# Shaping a minibinder against an archaeal metallopeptidase

The surface covered by this binder centres on an exposed strand edge, with helices and loops around it. It belongs to a metallopeptidase family protein from a Candidatus Bathyarchaeota archaeon. The 87-residue minibinder pairs its first strand with that edge and lays its first helix alongside.

Target sequence: MIEHVNRSQEYIEMLDKSKDFQEIFSLVKKAVKKIVNETRVGLMLVLASLPEKIGAYHEIGSNSIVLNRRLLGAVIKSGKTFREINSYIFTILLHEYLHSLGHLDERQVQEISYKVTSNTLGENHPATKFVVNGLVDNQVSRFIDEHNDEMPKIIPDLEDTSQSYIH

Starting binder: SEEERREVRELARVLVRAAARVDPDRLSGLRELTLLPTGPGEAAGRRLDQEVERDGRRVRVRVEAELTDPEGRSRRIDPVEFELELQ

All structures and binding effects here are computed, not measured, and may be mistaken. Each round mutates the best design so far and is judged against it.

## The loops flanking the paired strand

Round 1 combines p.Arg26Leu and p.Gly45Tyr. Binder Arg26, in a loop, forms a salt bridge with target Glu59, hydrogen bonds to the Ile60 backbone and touches Ser62. Gly45, in the binder's second strand, has no steady contact. Under this variant, interaction with the target is predicted to be strongly disfavoured. No reliable complex emerges, and the pair is dropped. Leucine cannot reproduce arginine's polar bonds, a plausible cost, but the tyrosine may also contribute.

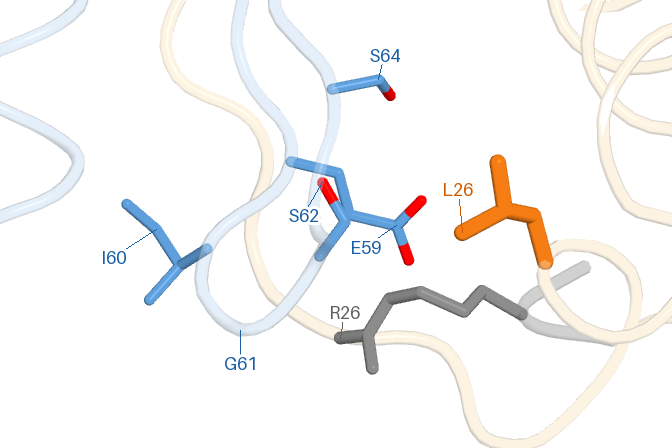
The p.Arg26Leu site near target Glu59, Ile60 and Ser62, with the old side chain gray, the new one orange and target residues blue. These views use one predicted model apiece and draw its polar contacts as dashes; the discussion ignores those that don't recur across predictions.

Round 2 introduces p.Gly39Tyr in the loop after the first strand, where glycine makes no lasting contact. Predicted affinity for the target improves, and the mutation is kept. Tyr39 hydrogen bonds to target Glu52 and rests against both Glu52 and Val136. Its ring and hydroxyl probably suit a partly nonpolar, partly charged patch that glycine cannot reach.

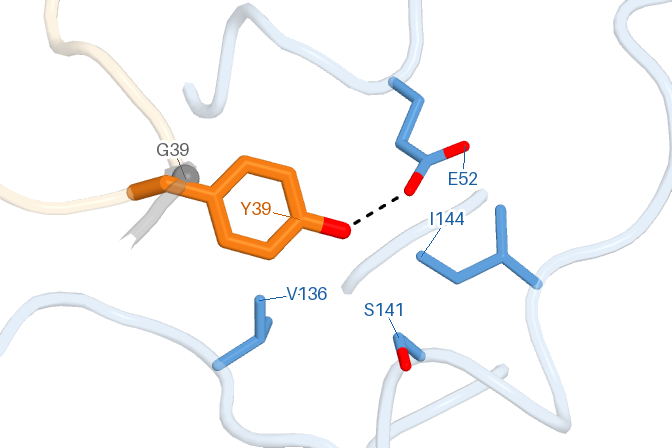
The p.Gly39Tyr site with target Glu52, Val136, Ser141 and Ile144.

## The helix face and neighbouring loops

Round 3 places p.Leu11Arg and p.Ala18Arg in the first helix. Leu11 lies against target Pro51 and Ile54, while Ala18 has no consistent partner. The variant probably binds far less strongly, and it is set aside. With no dependable bound arrangement to inspect, the likely explanation is that long, charged side chains fit poorly against a largely nonpolar surface. Either arginine could be responsible.

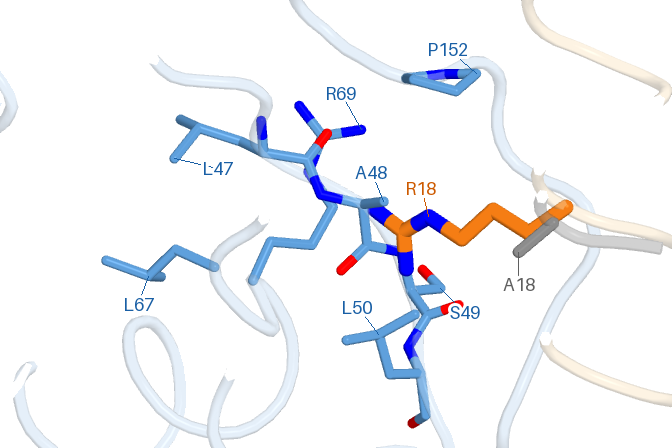
The p.Ala18Arg site, overlaid on the earlier design's pose, near target Ala48, Leu50 and Pro152.

Round 4 tests p.Thr38Phe. This loop threonine hydrogen bonds to the target backbone from Glu52 through Gly55, makes main-chain bonds with Lys53 and Leu135, and touches Lys53, Leu71 and Val136. The variant loses predicted affinity, so threonine stays. Phe38 makes main-chain bonds with target Lys53 and Val136 and extends its packing to Tyr88, Leu135 and Val140. The added nonpolar contact apparently fails to repay the loss of threonine's hydrogen bonding.

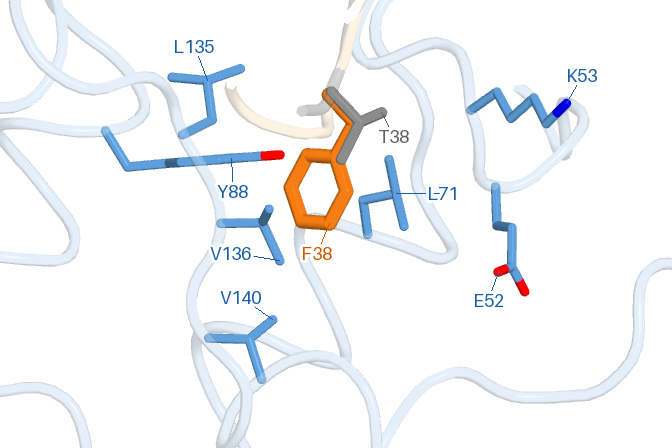
The p.Thr38Phe site with target Lys53, Leu71, Tyr88, Leu135, Val136 and Val140.

Round 5 makes p.Glu71Gln at a loop position that only grazes target Arg107. The computed result for binding is parity with the best design so far, and Glu71 is retained. Glutamine grazes the same arginine, suggesting that the charge matters little at so marginal a contact.

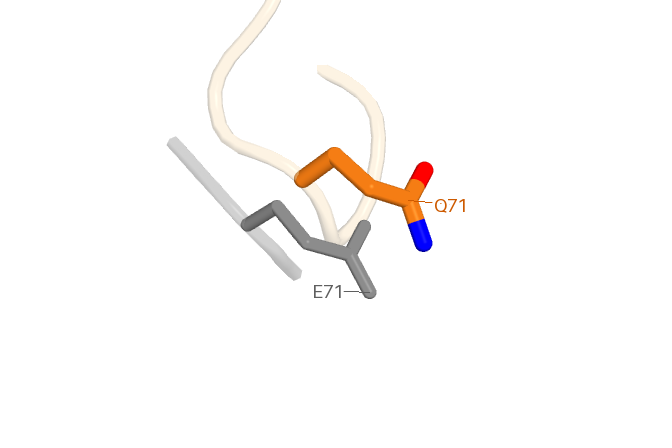
The p.Glu71Gln site, with no target residue near enough to draw.

## The paired strand and the end of the helix

Round 6 joins p.Glu32Phe and p.Leu33Val in the first strand. Glu32 pairs its backbone with target Ile60 and leans on it, while Leu33 contacts Tyr57 and Glu59. When introduced into this binder, the mutations are predicted to impair binding severely, and neither is kept. Phe32 preserves the Ile60 contacts, but Val33 reaches only Tyr57. Farther along, binder Leu36 loses its packing with target Ala56, Thr38 its main-chain bond with Lys53, and Tyr39 its hydrogen bond to Glu52. Together the mutations may unsettle the seating of the whole strand.

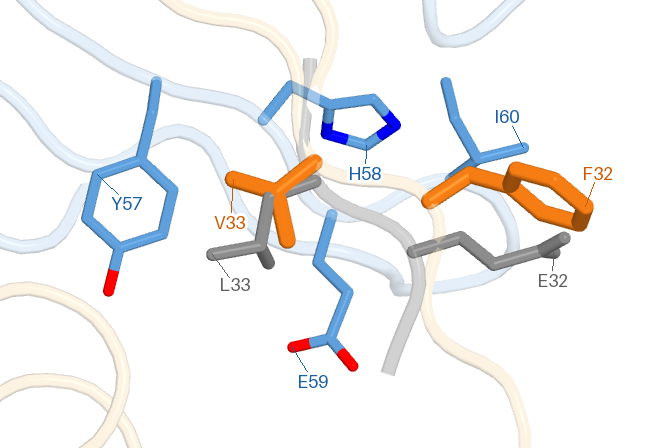
The p.Leu33Val and p.Glu32Phe sites with target Tyr57, His58, Glu59 and Ile60.

Round 7 pairs p.Arg21Lys with p.Leu35Arg. Helix residue Arg21 touches target Pro152, and strand residue Leu35 sits against target Ile54 and Tyr57. Under this variant, interaction is expected to be heavily disfavoured. The binder cannot be placed with confidence, and the pair is discarded. Lysine is a conservative replacement, so the charge introduced at the nonpolar Leu35 site is the likelier cause, although this round does not isolate it.

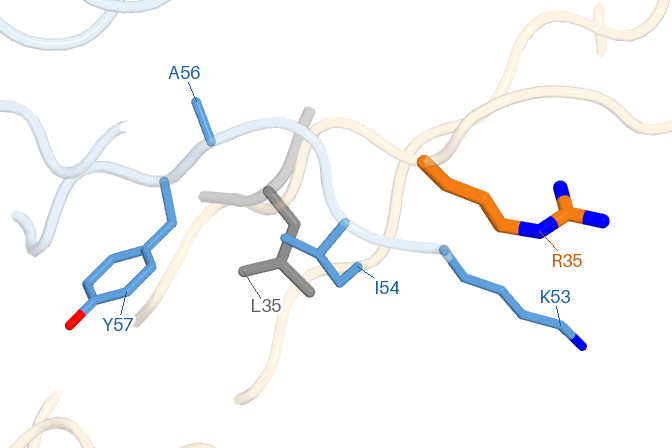
The p.Leu35Arg site, overlaid on the earlier design's pose, near target Ile54, Ala56 and Tyr57.

Round 8 brings in p.Arg31His and p.Gly45Arg. Arg31, in the first strand, lies against target Glu59 and forms a salt bridge with it; Gly45 has no stable partner. Modelled affinity improves, and both mutations go forward. His31 stays against Glu59 and now hydrogen bonds to it, whereas Arg45 makes no steady contact at this stage. These contacts do not clearly explain the gain, and neither mutation can take sole credit.

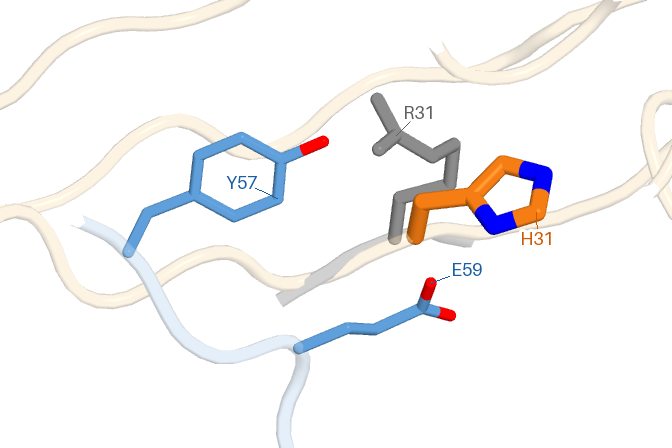
The p.Arg31His site with target Tyr57 and Glu59.

Round 9 reverses a charge with p.Arg21Glu. In the current design, Arg21 hydrogen bonds to the backbone of target Asp149 and touches Met151 and Pro152. The variant probably binds about as strongly, and it is not adopted. Glu21 keeps only the Pro152 contact, which suggests that arginine's other interactions contribute little.

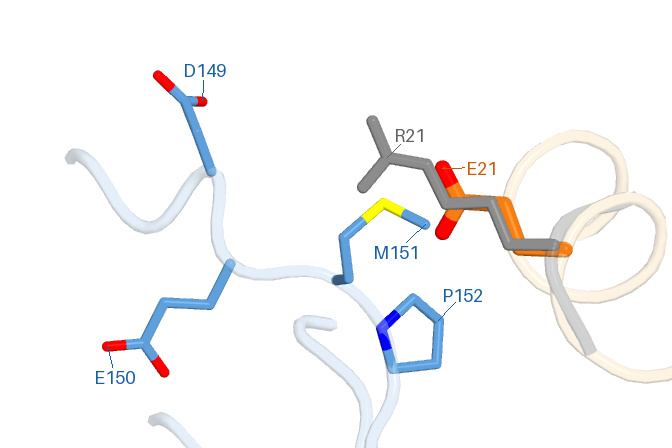
The p.Arg21Glu site with target Asp149, Glu150, Met151 and Pro152.

Round 10 combines p.Leu30Phe and p.Leu36Ser in the first strand. Leu30 only brushes target Glu59. Leu36 pairs its backbone with target Gly55 and Ala56 and nestles among Ala56, Ile92, His95 and Leu135. The predicted result is a loss of binding relative to the best design so far, so both leucines stay. Phe30 remains peripheral. Ser36 keeps the pairing and hydrogen bonds to target His95 and Glu96, but packs only against Ala56, and binder Thr38 loses its main-chain bond to Leu135. The new polar bonds probably cannot make up for a vacated pocket, though an effect of Phe30 is not excluded.

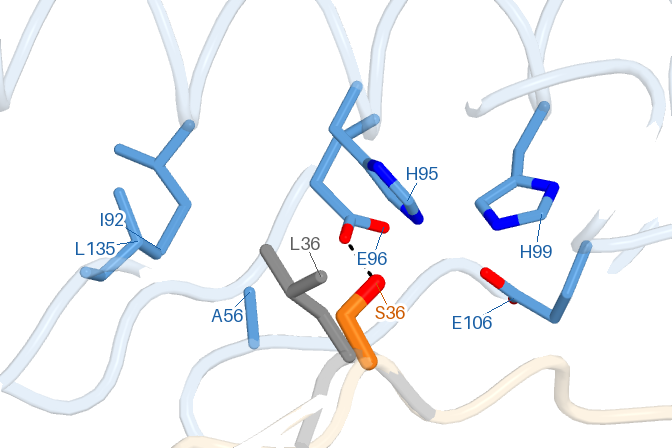
The p.Leu36Ser site with target Ala56, Ile92, His95, Glu96 and Leu135.

## Around the target loop at Pro51 to Ile54

Round 11 tests p.Glu32Val with p.Thr38His. Glu32 pairs with target Ile60, and Thr38 bonds to the target backbone from Glu52 through Gly55. When introduced together, the mutations greatly impair predicted binding and are rejected. No trustworthy complex is obtained. Histidine is polar, but its ring may be unable to match threonine's close hydrogen-bonding geometry. The valine's share is unknown.

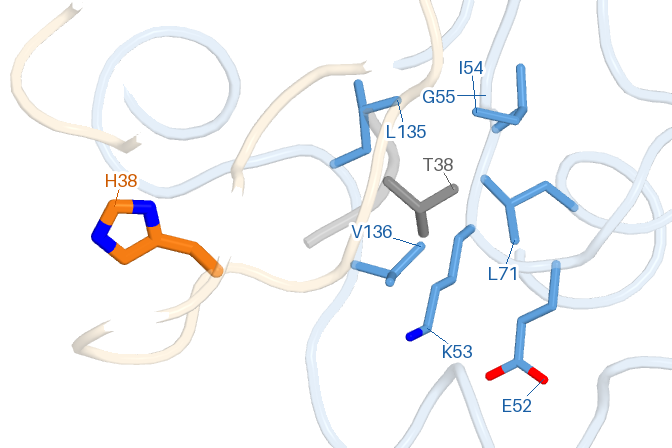
The p.Thr38His site, overlaid on the earlier design's pose, with target Glu52 through Gly55, Leu71 and Val136.

Round 12 introduces p.Leu11Tyr and p.Thr38Trp. Leu11 contacts target Pro51 and Ile54, beside the stretch of backbone held by Thr38. Under this variant, modelled interaction is sharply disfavoured, and the best design so far stands. The binder's placement is again uncertain. Either ring could crowd the target loop, but every aromatic tried at position 38 accompanies a predicted loss, consistent with a preference for compact threonine.

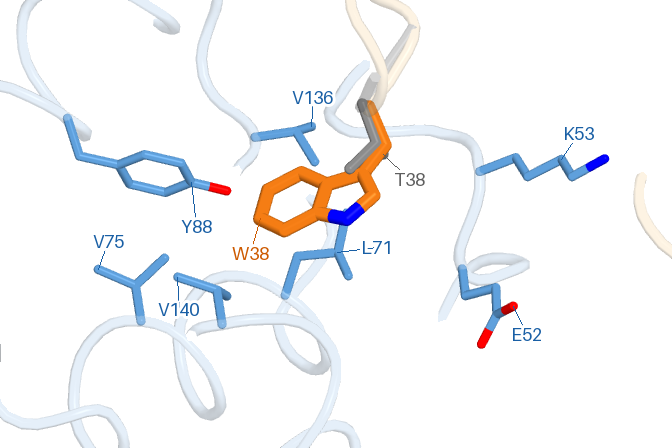
The p.Thr38Trp site with target Lys53, Leu71, Val75, Tyr88 and Val136.

Round 13 makes p.Leu11Val and p.Ala18Val. Leu11 rests on target Pro51 and Ile54, and Ala18 scarcely reaches target Pro152. Predicted affinity improves, and both valines are kept. Val11 retains Pro51 alone, while Val18 settles against Pro152. Binder Glu7 and Glu10 gain contact with Pro51, and Glu10 also with His147. Meanwhile binder Val14 leaves Pro51, and Arg21 leaves Asp149 and Met151. Trimming one side chain and enlarging another may seat the helix better, but their contributions cannot be separated.

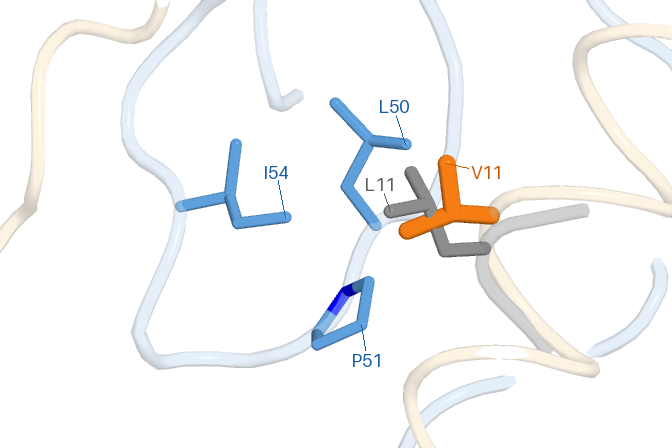
The p.Leu11Val site, with the old binder overlaid on the new pose, near target Leu50, Pro51 and Ile54.

## The rim and the second strand

Round 14 combines p.Glu3Gln and p.Arg21Lys in the helix. Glu3 skims target Lys53; Arg21 now bonds to the backbone of target Pro152 and touches Ile154. The variant probably binds about as strongly and is not carried forward. Gln3 has no steady contact, and Lys21 only just reaches Ile154. This tolerance of lysine supports the inference that p.Leu35Arg drives the loss in round 7.

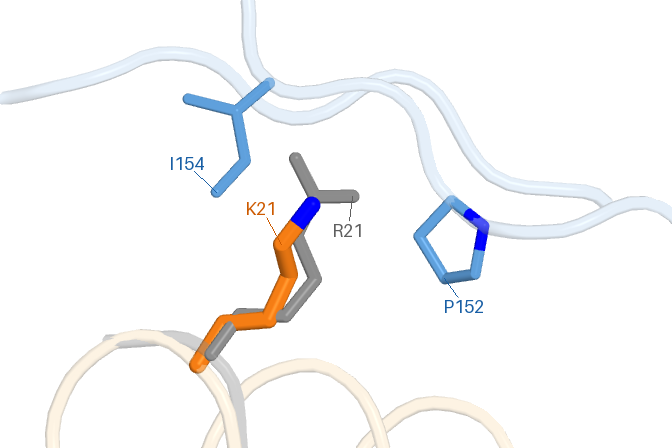
The p.Arg21Lys site with target Pro152 and Ile154.

Round 15 swaps charges with p.Arg13Glu and p.Glu32Arg. Helix residue Arg13 forms a salt bridge with target Asp149, and Glu32 pairs with target Ile60. The variant roughly keeps its predicted affinity, and the best design so far is unchanged. Glu13 loses the bridge, Arg32 preserves the Ile60 contacts, and helix packing shifts from binder Glu7 and Glu10 toward Val11 and Val14. The bridge appears dispensable, and position 32 probably works mainly through its backbone.

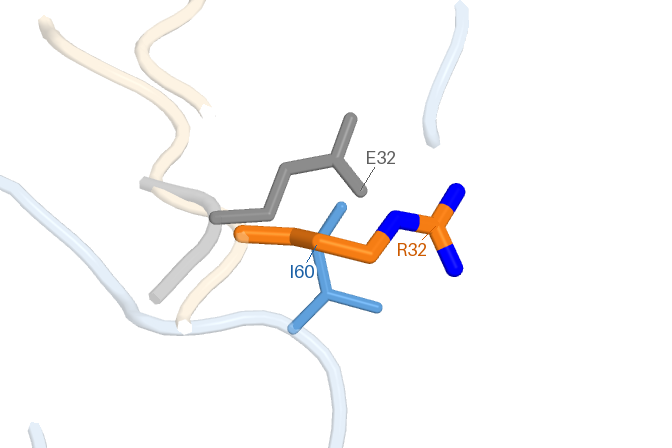
The p.Glu32Arg site with target Ile60.

Round 16 tests p.Arg46Met in the second strand, where arginine lies against target Ile54. The computed result is a gain in binding over the best design so far, and the mutation is kept. Met46 makes only glancing contact with Ile54. Binder Thr34 regains a hydrogen bond to target Glu96 seen in the starting design, while Leu15 and Leu35 lose contact with target Tyr57. Removing a charge beside nonpolar Ile54 may help, but the contacts offer no clear explanation.

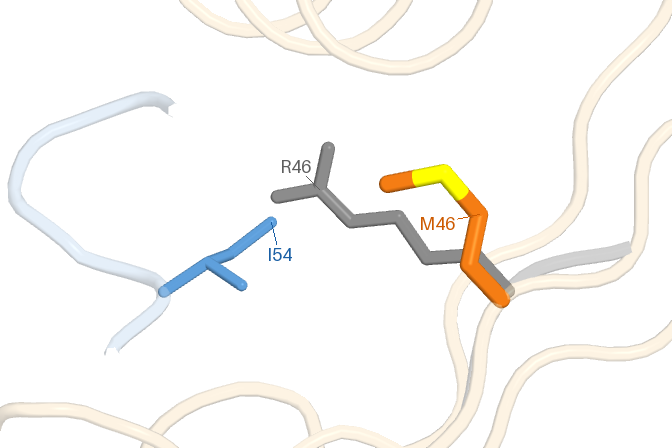
The p.Arg46Met site with target Ile54.

## The interface as a whole

The best design overall carries p.Leu11Val, p.Ala18Val, p.Arg31His, p.Gly39Tyr, p.Gly45Arg and p.Arg46Met. It is predicted to bind far better than the start, with a confidently modelled interface.

Its sequence: SEEERREVREVARVLVRVAARVDPDRLSGLHELTLLPTYPGEAARMRLDQEVERDGRRVRVRVEAELTDPEGRSRRIDPVEFELELQ

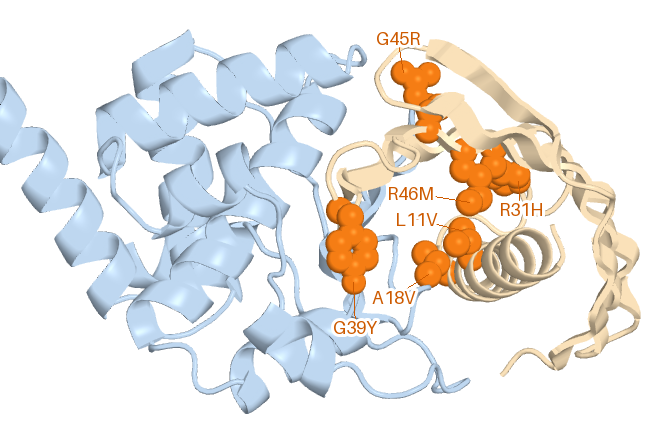
The whole final complex, with the target pale blue, the binder pale orange and side chains that differ from the start as orange spheres.

The predictions favour a binder whose residues 32, 34 and 36 pair with the target backbone between Gly55 and Ile60. Along that strand they favour leucine at 33 against target Tyr57, at 35 against Ile54, and at 36 among Ile92, His95 and Leu135. In the following loop they favour a small hydrogen-bonding threonine at 38 and a tyrosine at 39 that reaches target Glu52 and Val136. Compact nonpolar side chains at 11 and 18, tested together, suit target Pro51 and Pro152. Binder Arg26 and His31 supply polar partners for target Glu59, and methionine is preferred to arginine at 46.

Charge at binder positions 13, 21, 32 and 71 appears to matter little. The predictions disfavour aromatic rings at 38 and, on the less certain evidence of paired mutations, arginine at 11, 18 or 35, shorter side chains at 33 or 36, and leucine at 26.